Q: What is the target, and where does the binder sit on it?

A: It is a MIP18 family-like domain-containing protein from Actinomycetota, possibly just one domain of it. The site is mostly loops, bordered by short helical stretches, and mixes acidic and hydrophobic side chains. A 75-residue minibinder lies against it with two helices. All structures and binding outcomes here come from a prediction model, not from measurement.

Q: The target sequence is: MTDANVTIPPLDDVEEAMRDVVDPELGINVVDLGLVYGIEIDDEAVATVNMTLTSAACPLTDVIEEQTRSALVRSGLCSDLKINWVWMPPWGPEKITDDGREQLRALGFTV

The starting binder, our first reference, is: PSEEEIYRMMLERAIRDYKRAYYMRKAVMRIRKALGGSDPVLDRMIERLRKEATRYRFMMVDYEERLRELARENQ

The predicted pose of the binder on its target:
């Protein structure tokens, strides 16, 4: 049964909230790192986020899931969260935004 | 050994070194939390491990991309 009290957030608001989610080693948000492949919001305000990591070998999924739940669900923006961890297409440095590259260069990394 | 075998060995080593840095950092963070939060020596150690883990992650990205290129050449 659909919860009639649910307010469905605009997709743009959810995308902006994802900028509060950071890679805990880089300190750069997942949007600027190009780790968010897509966001869908259903009629119950459940967000499905298709995400990747710089490598499938990184054990960062639980930390990023907790931050994402805080940004989207505990904030009151979405009713619930599903994260689909996707490895295709493989992440590459070309997915980093201009702002993300600037931040990485400031940390001493060549991108 | 083939170029593919060399890069697989390099990738395996980079993953091992990354995970060692990652889990050591988590262990030091747990010790810091148990001791009441901020501690300058532990903070510096955590930051060094963060930088080390980041360097290994970019090595892994490079090796994984090279292995994908080699796989495409064999198709």
């Amino acid at each position: 049964m659909t919860d009639a009290n649910v307010t469905i957030p605009p997709l743009d608001d959810v995308e902006e909230a994802m900028r509060d989610v950071v890679d805990p080693e880089l300190g750069i948000n997942v949007v600027d790192l190009g780790l968010v492949y897509g966001i869908e919001i259903d009629d119950e305000a459940v967000a499905t986020v298709n995400m990747t990591l710089t490598s499938a070998a990184c054990p960062l999924t639980d930390v990023i899931e907790e931050q994402t739940r805080s940004a989207l669900v505990r904030s009151g923006l979405c009713s619930d969260l599903k994260i689909n961890w996707v490895w295709m297409p493989p992440w590459g440095p070309e997915k980093i935004t201009d702002d993300g590259r600037e931040q990485l260069r400031a940390l001493g990394f060549t991108v | 050994p083939s170029e593919e075998e060399i890069y697989r060995m390099m990738l395996e080593r980079a993953i091992r070194d990354y995970k060692r840095a990652y889990y050591m950092r988590k262990a030091v963070m747990r010790i810091r939390k148990a001791l009441g939060g901020s501690d300058p020596v532990l903070d510096r150690m955590i930051e060094r491990l963060r930088k080390e883990a980041t360097r290994y992650r970019f090595m892994m990205v490079d090796y994984e991309e090279r292995l994908r290129e080699l796989a495409r050449e064999n198709q």

Mutations are always in the binder. What does Arg68→Ile do?

A: It is predicted to weaken binding. Arg68, on the second helix, rests against the target's Pro90, and isoleucine does too. Elsewhere, however, binder Phe58 loses contact with target Leu104. The shorter, uncharged side chain may seat this helix less well.

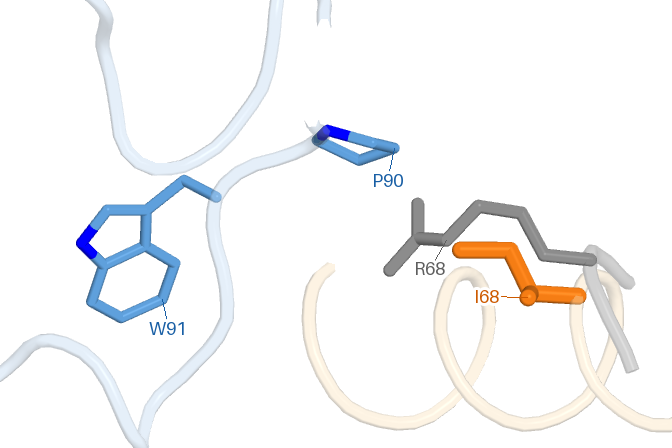
Arg68→Ile beside target Pro90 and Trp91, with the old side chain in gray, the new one in orange and target residues in blue. In every panel, a dashed line is a polar contact in that particular model; only those that persist from model to model count as bonds in the text.

Q: What about Lys19→His/Tyr22→Ser/Arg57→Phe/Met60→Val?

A: This design is a far poorer predicted binder, with no reliable placement on the target. Lys19 and Met60 only graze the target in the reference, but Tyr22 hydrogen-bonds to the backbone of its Pro59, and Arg57 forms salt bridges with its Asp23 and Glu25. Serine lacks tyrosine's reach and phenylalanine has no charge, so both are suspects, though neither is tested alone.

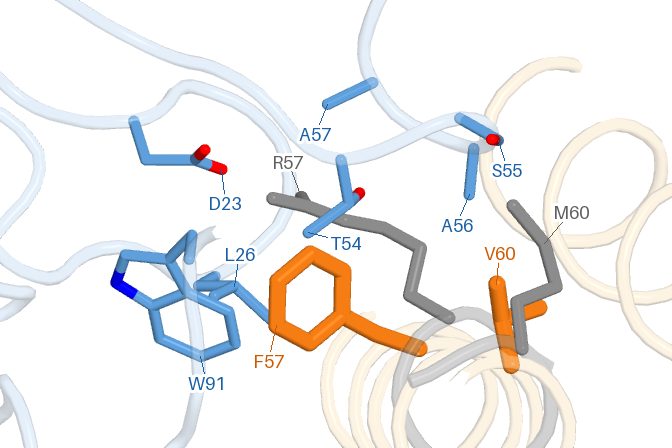
The Arg57→Phe/Met60→Val mutations, with target residues including Asp23, Thr54, Ser55 and Trp91.

Q: How does Tyr18→Ile fare?

A: Predicted affinity is much lower. From the first helix, Tyr18 hydrogen-bonds to target Glu25 and lies against Cys58 and Pro59. Isoleucine has neither the hydroxyl nor the flat ring, which probably explains why no convincing complex emerges.

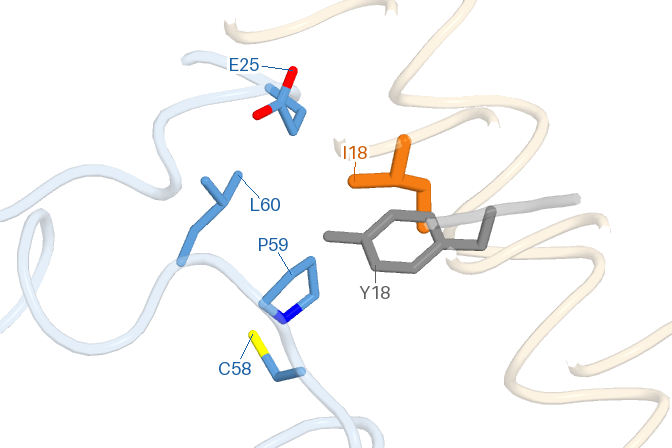
Tyr18→Ile near target Glu25, Cys58, Pro59 and Leu60.

Q: And Tyr23→Phe, also on the first helix?

A: It ranks lower. Tyr23 just brushes target Pro59, while phenylalanine makes no consistent contact. Only a hydroxyl is removed, and so faint a contact does little to explain the drop.

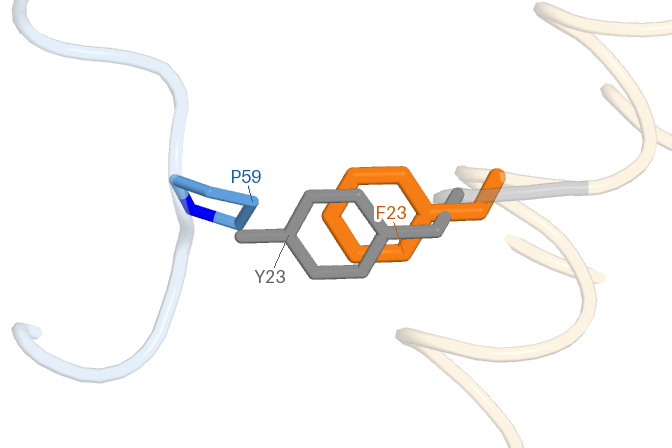
Tyr23→Phe near target Pro59.

Q: What happens with Thr54→Asn?

A: The modelled interaction gets much weaker, and the binder's position becomes uncertain. Binder Thr54, on the second helix, nestles against target Leu26 and Phe109. Asparagine replaces a branched, methyl-bearing side chain with a polar amide, which likely suits these oily neighbours poorly.

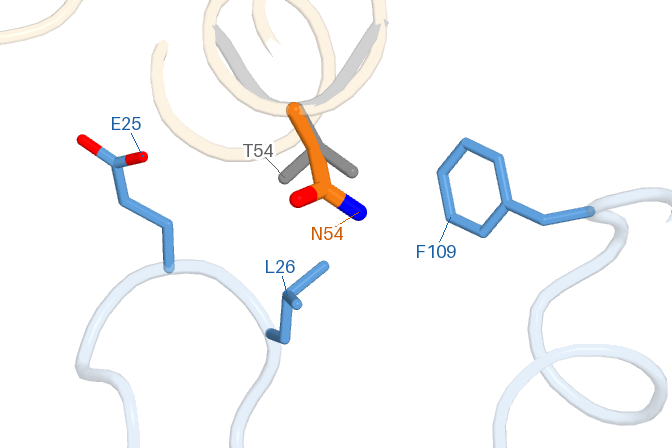
Thr54→Asn, with the variant overlaid on the earlier design's pose, beside target Glu25, Leu26 and Phe109.

Q: How does Arg25→Val compare?

A: It is a better predicted binder and becomes the reference. Arg25, on the first helix, only skims target Pro24 and Glu25, and valine has no lasting contact. The changes lie elsewhere. Binder Arg50 moves its backbone hydrogen bond from target Glu25 to Pro24, which it now also leans on. Binder Lys51 meets target Phe109, while binder Val61 leaves target Pro93. A small shift in seating may account for the gain.

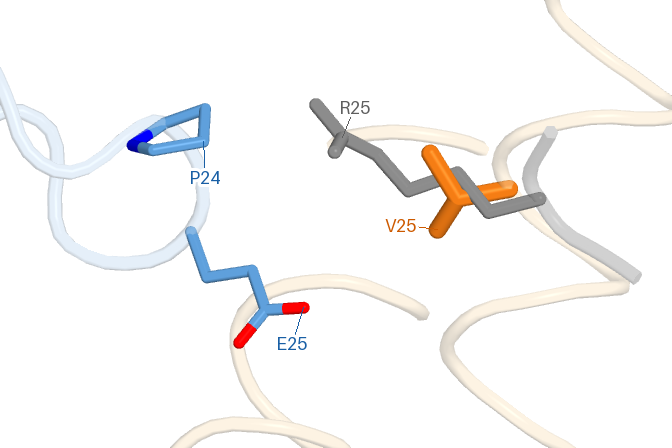
Arg25→Val near target Pro24 and Glu25.

Q: What does Arg57→Ile do?

A: It ranks far lower. Arg57, on the second helix, pairs with target Asp23 and Glu25, hydrogen-bonds to target Thr54 and touches Cys58. Isoleucine can form neither salt bridges nor side-chain hydrogen bonds. The binder adopts a different pose, with Ile57 against target Asp20, Gln67 and Ala71, suggesting that the arginine anchors the original arrangement.

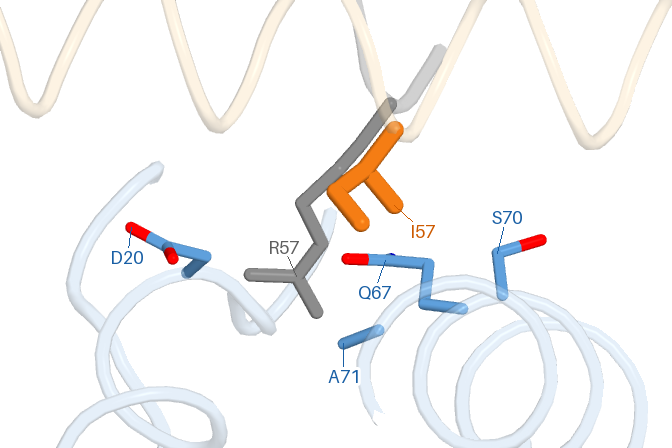
Arg57→Ile, with the old binder overlaid on the new pose, near target Asp20, Gln67, Ser70 and Ala71.

Q: And Lys51→Met?

A: Predicted affinity is essentially unchanged, so the reference stays. Lys51, on the second helix, lies against target Phe109, and methionine keeps that contact while also reaching Leu107. Lysine's hydrocarbon stem may already provide much of what this hydrophobic patch needs.

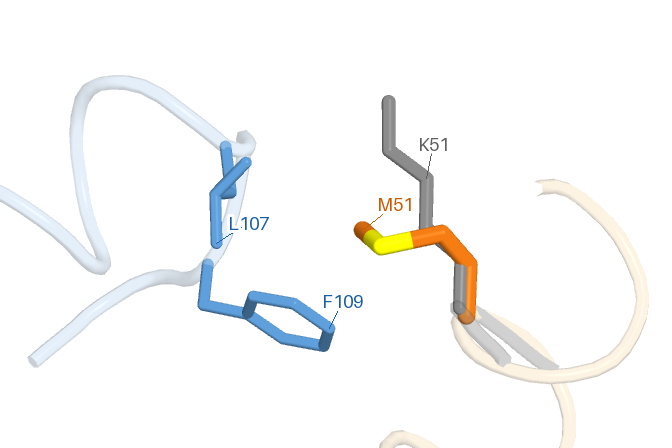
Lys51→Met beside target Leu107 and Phe109.

Q: What comes of Tyr18→Val?

A: It is predicted to weaken binding greatly, leaving no dependable pose. Like isoleucine, valine cannot hydrogen-bond to target Glu25 or spread a ring over Cys58 and Pro59. Hydrophobic character alone seems insufficient here.

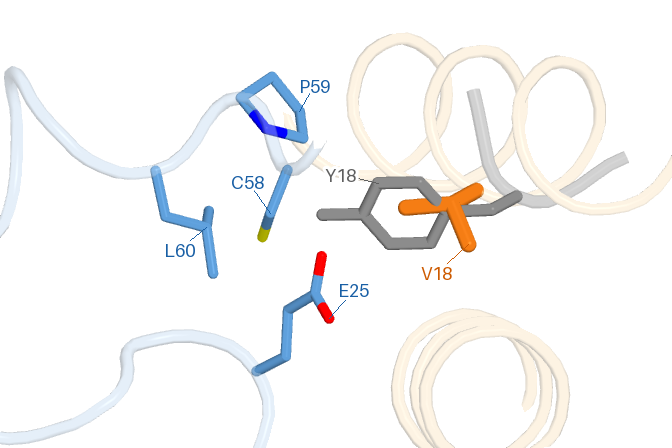
Tyr18→Val near target Glu25, Cys58, Pro59 and Leu60.

Q: How about Arg68→Tyr?

A: The design is a much poorer predicted binder. Tyrosine keeps the contact with target Pro90 and adds Met88. But binder Tyr22 loses its hydrogen bond to the target's Pro59 backbone, and binder Arg50 no longer rests on target Pro24 and Glu25. The rigid ring may gain its local contact by unsettling the rest of the interface.

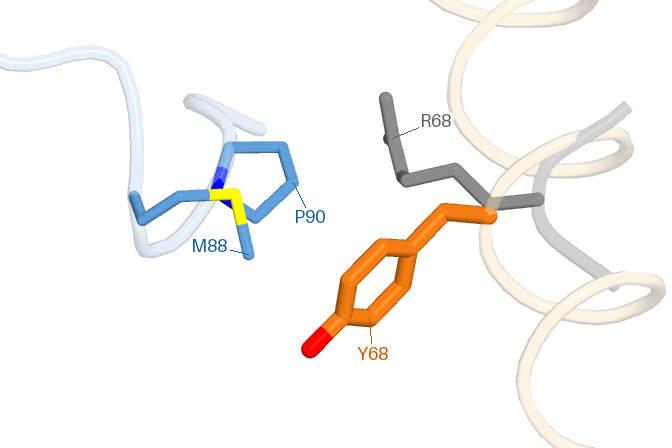
Arg68→Tyr beside target Met88 and Pro90.

Q: And Arg68→Ala?

A: This ranks far lower, and the complex cannot be placed with confidence. Alanine is probably too short to reach target Pro90. Since branched, aromatic and small replacements all lose ground, arginine's flexible length or its charge may matter, although the Pro90 contact alone does not explain why.

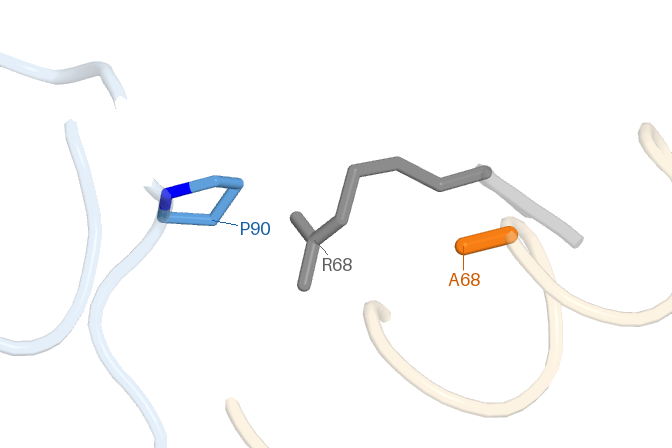
Arg68→Ala near target Pro90.

Q: What does Lys19→Tyr/Val28→Tyr/Lys51→Met/Thr54→Ile give?

A: The modelled interaction gets stronger, and this design becomes the reference. Where Lys19 hardly reaches target Ala57, Tyr19 hydrogen-bonds to that residue's backbone and lies on Pro59. Ile54 keeps threonine's contacts with target Leu26 and Phe109 and adds Glu25. Met51 touches target Phe109 as lysine does, and position 28 has no stable contact either way.

Elsewhere, binder Arg50 regains its hydrogen bond to the target's Glu25 backbone, and binder Val61 returns to target Pro93. Binder Tyr18 leaves target Cys58, and binder Tyr22 gives up its bond to target Pro59 and its contact with Leu60. Tyr19 and Ile54 are plausible contributors, but no single mutation can be credited, and Lys51→Met alone is neutral.

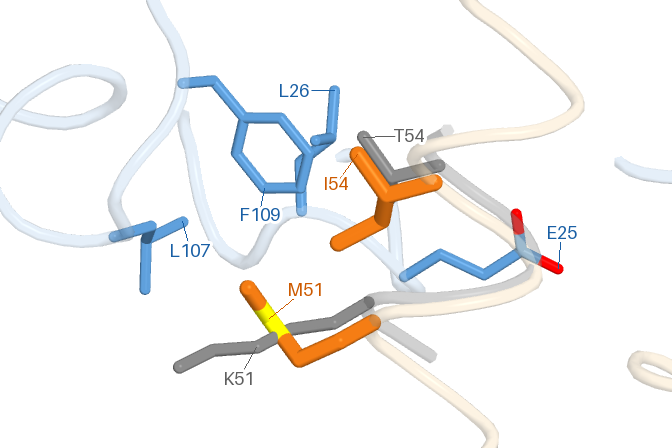
The Lys51→Met/Thr54→Ile mutations beside target Glu25, Leu26, Leu107 and Phe109.

Q: What about Val25→Arg, which restores the starting residue?

A: Predicted affinity is higher, so this is the new reference. Valine has no regular contact, and arginine again only grazes target Pro24 and Glu25. Its charge might complement that glutamate, but the opposite mutation also ranks higher in the earlier background. The contacts do not explain the reversal, and the preference may depend on the surrounding mutations.

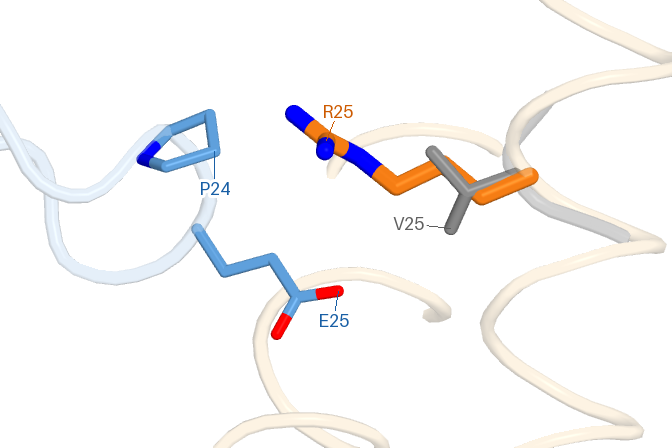
Val25→Arg near target Pro24 and Glu25.

Q: How does Arg50→Glu fare?

A: It is predicted to weaken binding sharply, and no trustworthy pose remains. Arg50, on the second helix, lies along target Glu25 and hydrogen-bonds to its backbone. Glutamate cannot donate that bond and brings negative charge toward an acidic loop, so repulsion is a likely factor.

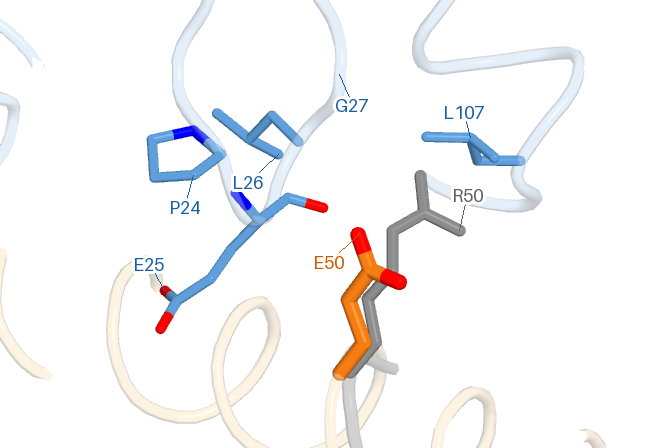
Arg50→Glu, with the variant overlaid on the earlier design's pose, near target Pro24, Glu25, Leu26, Gly27 and Leu107.

Q: And Ile54→Ser?

A: The modelled interaction becomes far weaker, again without a settled pose. Ile54 fits against target Glu25, Leu26 and Phe109, where small, polar serine offers little surface. With asparagine also faring badly, this spot appears to prefer the branched, methyl-bearing shape that threonine and isoleucine share.

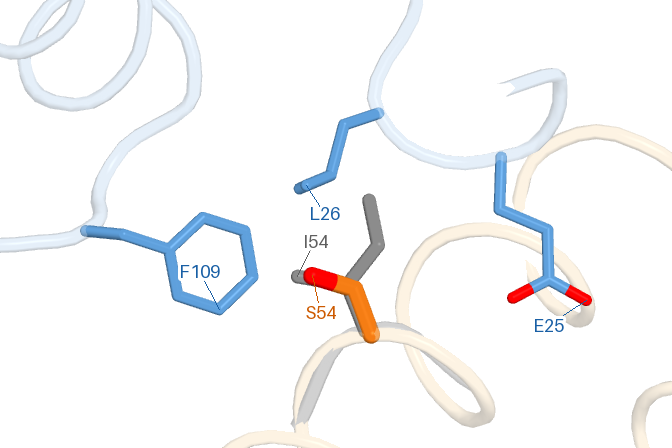
Ile54→Ser, with the variant overlaid on the earlier design's pose, beside target Glu25, Leu26 and Phe109.

Q: What does Arg55→Tyr do?

A: It ranks about level with the reference, which is kept. Arg55, on the second helix, rests on target Phe109, whereas tyrosine only brushes it. The two rings evidently do not stack closely, and the original contact seems to contribute little.

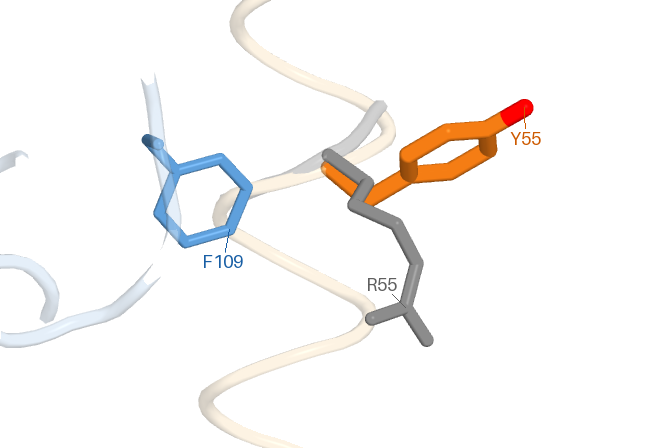
Arg55→Tyr near target Phe109.

Q: Which design is best overall?

A: The one carrying Lys19→Tyr/Val28→Tyr/Lys51→Met/Thr54→Ile, with position 25 back to arginine. It is a far better predicted binder than the start, and its interface is modelled with confidence.

Its sequence is: PSEEEIYRMMLERAIRDYYRAYYMRKAYMRIRKALGGSDPVLDRMIERLRMEAIRYRFMMVDYEERLRELARENQ

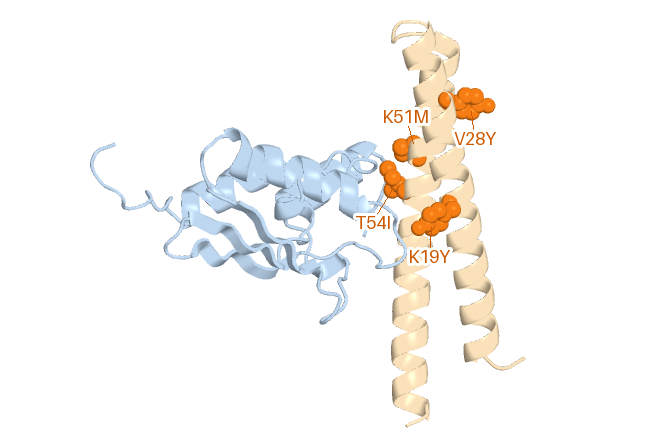
The whole final complex, with the target in pale blue, the binder in pale orange and side chains that differ from the start as orange spheres.

Q: So what does this target want from a binder?

A: The predictions favor hydrogen-bond donors and positive charge at its acidic loop. Binder Arg57 pairs with target Asp23 and Glu25, while binder Tyr18 and Arg50 bond to the side chain and backbone of Glu25, respectively.

They also favor nonpolar surface against target Leu26, Leu104, Leu107 and Phe109. Binder position 54 does best with a branched residue, isoleucine in the best design, flanked by Met51 and Phe58. Binder tyrosines 18, 19 and 22 gather around target Pro59, and binder Arg68 is preferred beside target Pro90. Binder Ile15, Val61 and Glu64 also make contact but, like Phe58, are untested. Positions 51 and 55 tolerate the swaps tried, and the choice at 25 depends on context.

The predictions argue against aliphatic replacements for binder Tyr18 or Arg57, negative charge at 50, serine or asparagine at 54, phenylalanine at 23, and isoleucine, tyrosine or alanine at 68. An added local contact is not enough for them to favor a mutation, especially if the rest of the interface loosens.